Student: The target is the ribonuclease P protein component from a Chloroflexota bacterium: MGLSKHRRLRRREEFRRALRDGKRARDALLSITAVRSELPNADSRYGFAIPKRVGGAVVRNRIKRRLRAIVGKSDHPKGWDYVIYAFPAAANATSEKLAGSVNRLVRRLKPGNRTRSKSTSR

The starting minibinder is: DEELEREIRETSERVERRARELREEGASPEEIEEFIRELSERADSFFEEVSRRNPPPEDVEMSELMADLIMFIITAEDLEREFRRLLRRLRQ

Structure prediction before any mutation:
């Protein structure tokens, strides 16, 4: 089961806003950025960044499909935009470990009481 | 935009190398403040340059340029957090 098209980030400004204004959490497998959607009652949306250093096209597409399945099944709160970046270690992670990483990182990013200093404060 | 991709990657390596130097040689508060400022200025500059490019493709795959930008931001945020902590200790 994949991720519906309306639940995907599509435009440069959506990615830019998430990266500039969002909060980030990371572990050894992933970095996840979360920012509140401009439409707080809309379904949450996801963008994926899987660089070539993670692996070849087959490997990268497999990781993307697995991440889409994970977030497609999730019950993450509505009204958030996420950007999920994969580190090289994700190529060899099981689906269970990837799902654990996503859920743990999103839980850390819950809105309202998460505040961090950022090197790119603007 | 292979040139910008290369520039971002090379800057990432340079800032990591500078961070190692500052750790090993004992940085002054002034050097730390300058390093933090440089991280922020490079991040802002790269944001603007990437923002002027074509939009990323559909969600099938984010461009390598955007991936390089994200990695630089992660690196810069980690380094800033580390060196701000050090700066606070030096000023106690």
């Amino acid at each position: 089961m994949g991720l519906s098209k309306h639940r995907r980030l599509r435009r440069r400004e959506e990615f830019r806003r998430a990266l500039r204004d969002g909060k980030r959490a990371r572990d050894a497998l992933l970095s996840i950025t979360a920012v509140r959607s401009e439409l707080p009652n809309a379904d949450s949306r996801y963008g994926f960044a899987i660089p070539k250093r993670v692996g070849g096209a087959v490997v990268r597409n497999r990781i993307k499909r697995r991440l889409r399945a994970i977030v497609g099944k999730s019950d993450h709160p509505k009204g958030w935009d996420y950007v999920i970046y994969a580190f090289p270690a994700a190529a060899n992670a099981t689906s269970e470990k990837l799902a654990g990483s996503v859920n743990r990182l999103v839980r850390r990013l819950k809105p309202g009481n998460r505040t961090r200093s950022k090197s790119t404060s603007r | 935009d292979e040139e910008l991709e290369r520039e971002i990657r090379e800057t990432s390596e340079r800032v990591e190398r500078r961070a190692r130097e500052l750790r090993e040689e004992g940085a002054s508060p002034e050097e730390i403040e300058e390093f933090i400022r440089e991280l922020s200025e490079r991040a802002d500059s790269f944001f603007e340059e990437v923002s002027r490019r074509n939009p990323p493709p559909e969600d099938v795959e984010m461009s390598e340029l955007m991936a390089d930008l994200i990695m630089f931001i992660i690196t810069a945020e980690d380094l800033e957090r580390e060196f701000r902590r050090l700066l606070r200790r030096l000023r106690q």

Tutor: All structures and binding effects here are computed predictions, not measurements.

Student: In the first round, does binding go down after P57→S?

Tutor: Yes, predicted binding goes down. The binder's loop residue P57 only grazes target R10, and the variant has no reliable pose to explain the loss. The starting design remains the current lead.

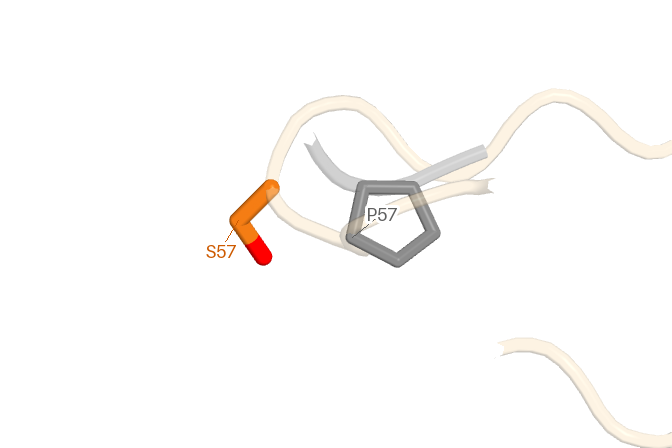
P57→S overlaid on the earlier pose, with no target residue close enough to draw; close-ups show old side chains gray, new ones orange and target residues blue. Throughout, dashed lines are the polar contacts of just the one model drawn; only those that persist from model to model count as bonds in the text.

Student: What do S51→Q, N54→T and E64→D together do to the strength of the complex?

Tutor: They are predicted to weaken it, so we drop them. Originally, S51 hydrogen-bonds to target R16, N54 brushes target R12, and E64 rests against target K52. The variant's placement is uncertain, and no single substitution can be blamed.

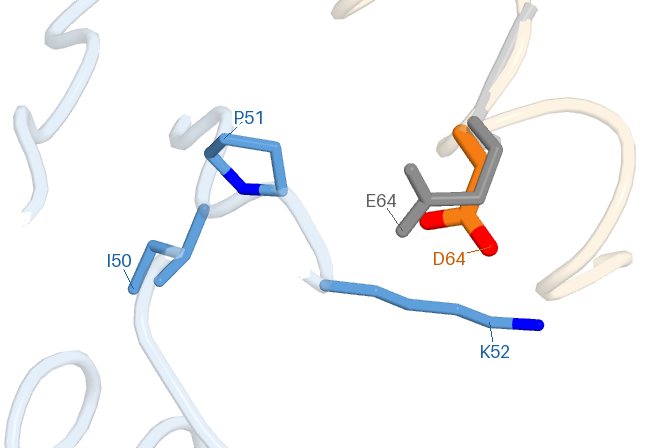
E64→D overlaid on the earlier pose, with target I50, P51 and K52.

Student: Does I74→P weaken the interaction?

Tutor: Yes, the prediction is weaker, and the current lead stays. I74, in the binder's third helix, packs against target Y85 and F87. Proline lacks a backbone amide hydrogen and may disrupt that helix, though there is no dependable pose to check.

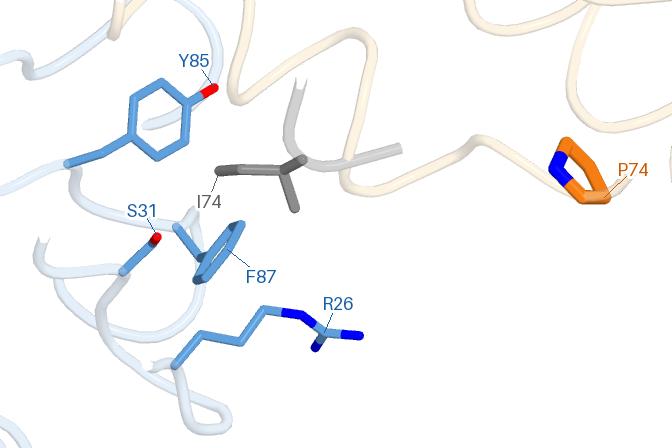
I74→P overlaid on the earlier pose, with target R26, S31, Y85 and F87.

Student: After S51→T, D68→E and M71→Y, does the binder bind more or less avidly?

Tutor: More avidly, by prediction, making this the current lead. In the third helix, the longer E68 forms a salt bridge with target R53, where D68 had no steady partner. Y71 replaces methionine against target Y85, a plausible aromatic pairing. T51 still touches target R16 but loses the hydrogen bond. The credit belongs to the set.

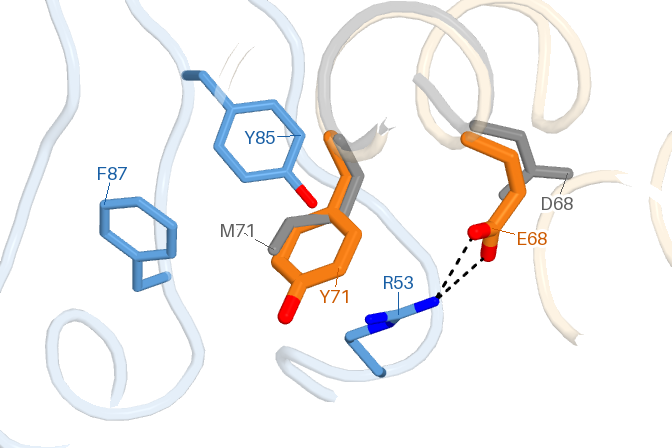
M71→Y and D68→E, with target R53, Y85 and F87.

Student: Does the variant with T51→W and N54→I retain less affinity than the current lead?

Tutor: No, it is expected to hold more, and both carry forward. In the second helix, T51 touches only target R16, whereas W51 spreads over R12, F15, R16 and L19. Its broad ring suits hydrophobic side chains and arginine stems alike. I54 packs against target R12, where the asparagine had no stable contact, and both new residues make backbone hydrogen bonds to that arginine.

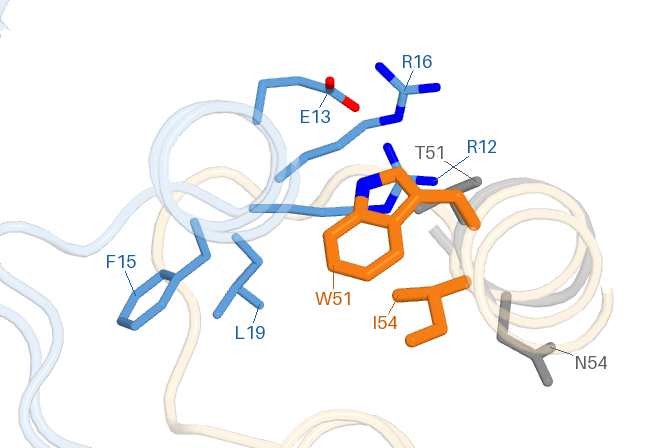
T51→W and N54→I, with target R12, E13, F15, R16 and L19.

Student: Does binding go down after A67→Y?

Tutor: No, predicted binding goes up, giving a new current lead. From the third helix, alanine reaches only target P51, while tyrosine covers A49, I50 and P51. That wider nonpolar contact probably outweighs losses elsewhere, including a salt bridge between binder E61 and target K64.

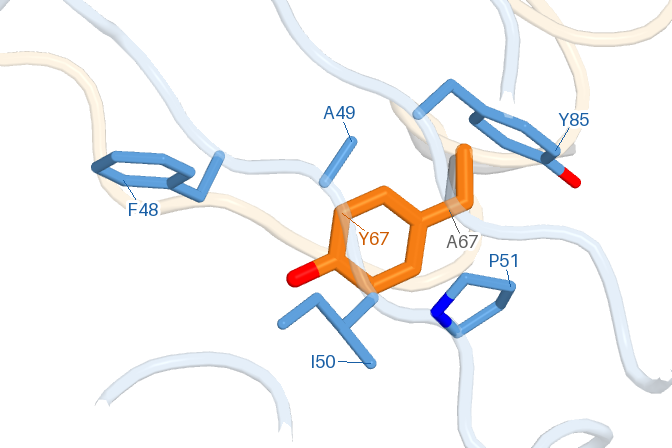
A67→Y, with target F48, A49, I50, P51 and Y85.

Student: What does W51→T do to the strength of the complex?

Tutor: It weakens it greatly in the prediction, so W51 stays. Threonine keeps only target R16, giving up R12, F15 and L19, and binder V60 also leaves target F15. With I54 still present, this suggests that tryptophan itself matters in this design.

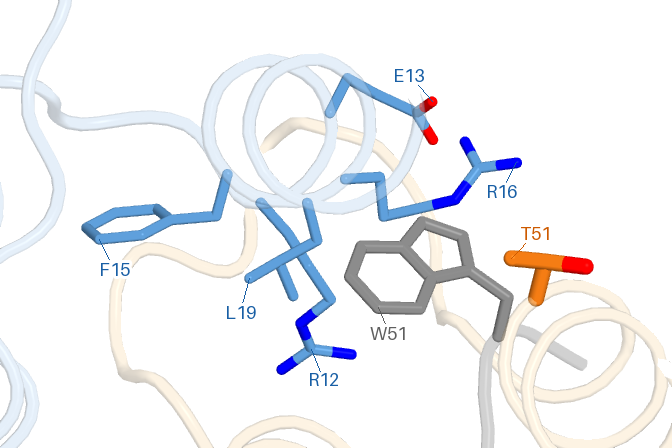
W51→T, with target R12, E13, F15, R16 and L19.

Student: Does I74→Q weaken the interaction?

Tutor: Yes, the modelled interaction is much weaker, and we keep I74. Isoleucine lies against target S31 and Y85. Glutamine hydrogen-bonds to S31 but trades Y85 for R24 and R26. The pose shifts, and the binder's V60 and M62 lose contacts with target R10, R12 and F15. A new hydrogen bond apparently cannot replace the hydrophobic fit.

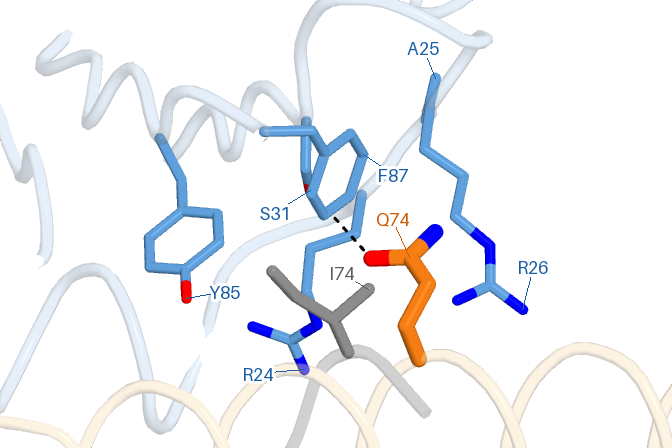
I74→Q, with target R24, A25, R26, S31, Y85 and F87.

Student: After P57→S, this time in the current lead, is binding more or less avid?

Tutor: More avid, the predictions suggest, and S57 carries forward. The proline has no steady contact here, while serine makes a backbone-to-backbone hydrogen bond with target R12. Removing the ring may free the loop to make that bond. The same substitution hurt the starting design, so its value seems to depend on its surroundings.

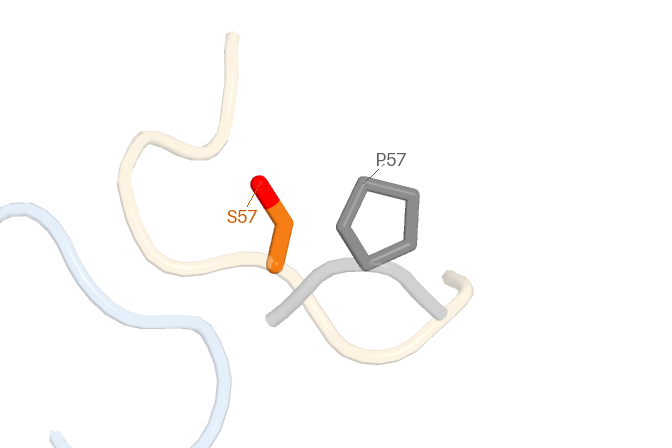
P57→S, with no target residue close enough to draw.

Student: Does the E41→R variant retain less affinity than the current lead?

Tutor: No, predicted affinity is about the same, and we keep E41. Neither residue at this second-helix position steadily touches the target, which probably explains why reversing the charge matters little.

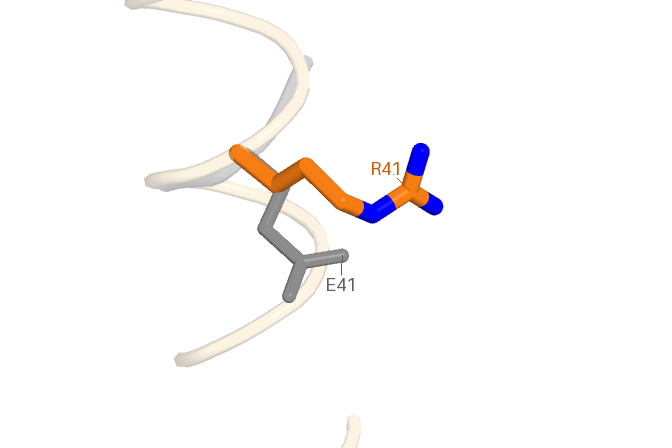
E41→R, with no target residue close enough to draw.

Student: Does binding go down after E58→P, E64→A and E77→M?

Tutor: Yes, predicted binding falls sharply, so all three are discarded. In the current lead, E58 skims target R10 and R11, E64 packs against target P51 and K52 and hydrogen-bonds to the K52 backbone, and E77 forms a salt bridge with target R24. Removing acids facing such a basic surface is plausibly costly, but the variant has no trustworthy pose and the effects cannot be separated.

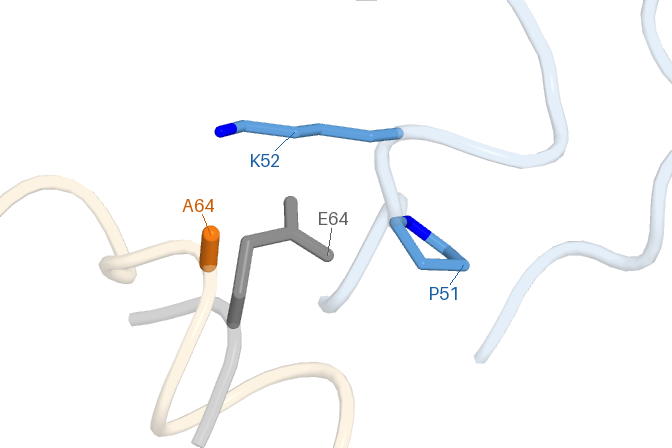
E64→A overlaid on the earlier pose, with target P51 and K52.

Student: What does F47→L do to the strength of the complex?

Tutor: It is computed to weaken it, so F47 stays. From the second helix, phenylalanine spans target R16, L19 and R20. The smaller leucine misses R16, and binder W51 loses target L19, suggesting that the two rings support each other's packing.

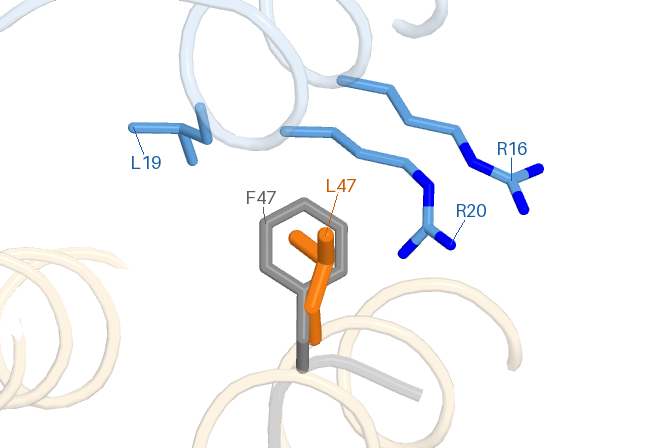
F47→L, with target R16, L19 and R20.

Student: Does F47→K weaken the interaction?

Tutor: Yes, it is predicted to, and the current lead stands. Lysine holds none of the ring's contacts and makes no lasting new ones. Its positive charge is probably a poor match for target R16 and R20.

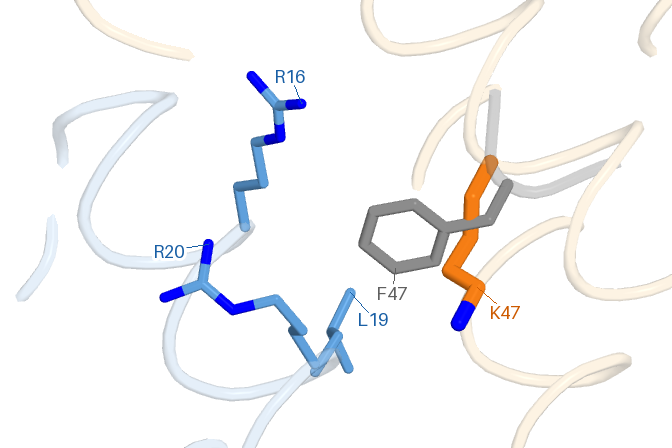
F47→K, with target R16, L19 and R20.

Student: After Y67→W, does the binder bind more or less avidly?

Tutor: Less avidly, in the prediction, so we keep Y67. Tryptophan retains target A49 and P51 but exchanges I50 for F48. Tyrosine's shape may fit better, although these contacts alone do not settle why.

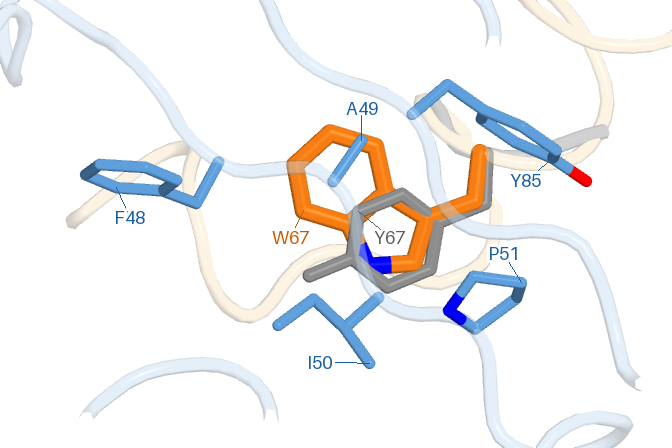
Y67→W, with target F48, A49, I50, P51 and Y85.

Student: Does the variant with F47→L and W51→T retain less affinity than the current lead?

Tutor: No, its predicted affinity is about the same, and the current lead stays. L47 again misses target R16. T51 packs against target R12 and R16 but loses F15, L19 and the backbone hydrogen bond, while binder V60 gains packing against target R10. Each substitution hurt alone, though W51→T did so before S57 was present. The contacts do not explain why the pair is tolerated.

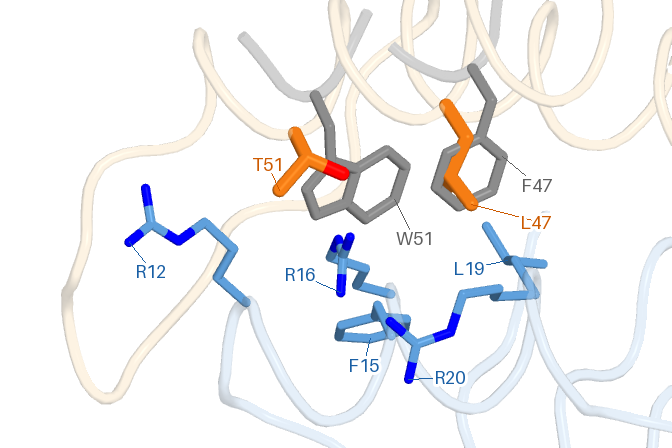
W51→T and F47→L, with target R12, F15, R16, L19 and R20.

Student: Does binding go down after W51→T with Y67→A?

Tutor: Yes, predicted binding goes down, and neither is kept. T51 retains packing against target R16 and the backbone hydrogen bond to R12, but loses F15 and L19. A67 touches only target P51. The binder's loop gains contacts through P56, V60 and E61, apparently too little to replace both rings.

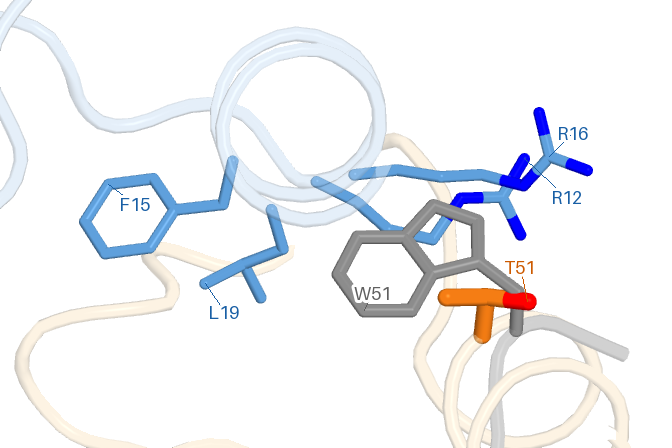
W51→T, with target R12, F15, R16 and L19.

Student: Which design is best overall?

Tutor: The one from round nine, carrying S51→W, N54→I, P57→S, A67→Y, D68→E and M71→Y. It has a confidently modelled interface and is predicted to bind far better than the start. Its sequence is: DEELEREIRETSERVERRARELREEGASPEEIEEFIRELSERADSFFEEVWRRIPPSEDVEMSELMYELIYFIITAEDLEREFRRLLRRLRQ

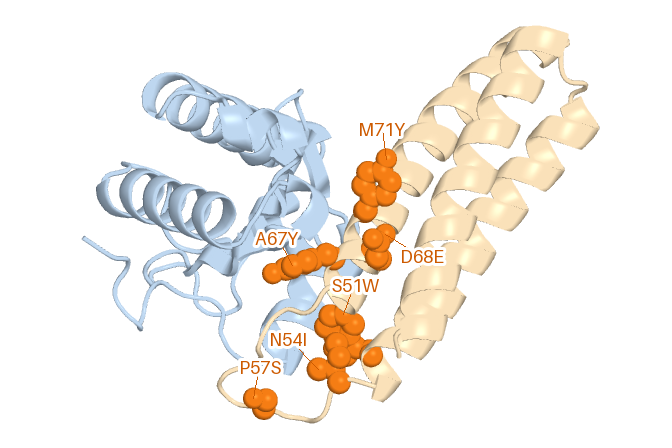
The final complex, with the target pale blue, the binder pale orange and side chains that differ from the start as orange spheres.

Student: What does this target want from a binder?

Tutor: The predictions favor well-fitted nonpolar side chains, with acids alongside. Binder F47 and W51 cover the target helix from R12 to R20, although the leucine and threonine pair shows that rings are not the only option. Y67 suits target A49 to P51, while I70, Y71 and I74 gather around target Y85.

In the binder's loop, I54, S57 and V60 make backbone hydrogen bonds with target R12 or R10. Binder D59, E68, E77 and D78 pair with target R10, R53, R24 and R26 respectively, and E64 meets target K52, though none of these acids is tested alone.

The predictions argue against proline or glutamine at binder position 74, lysine or a lone change to leucine at 47, alanine or tryptophan at 67, and stripping several acids from the interface at once. They also favor judging each substitution in context, since neighboring changes can alter its effect.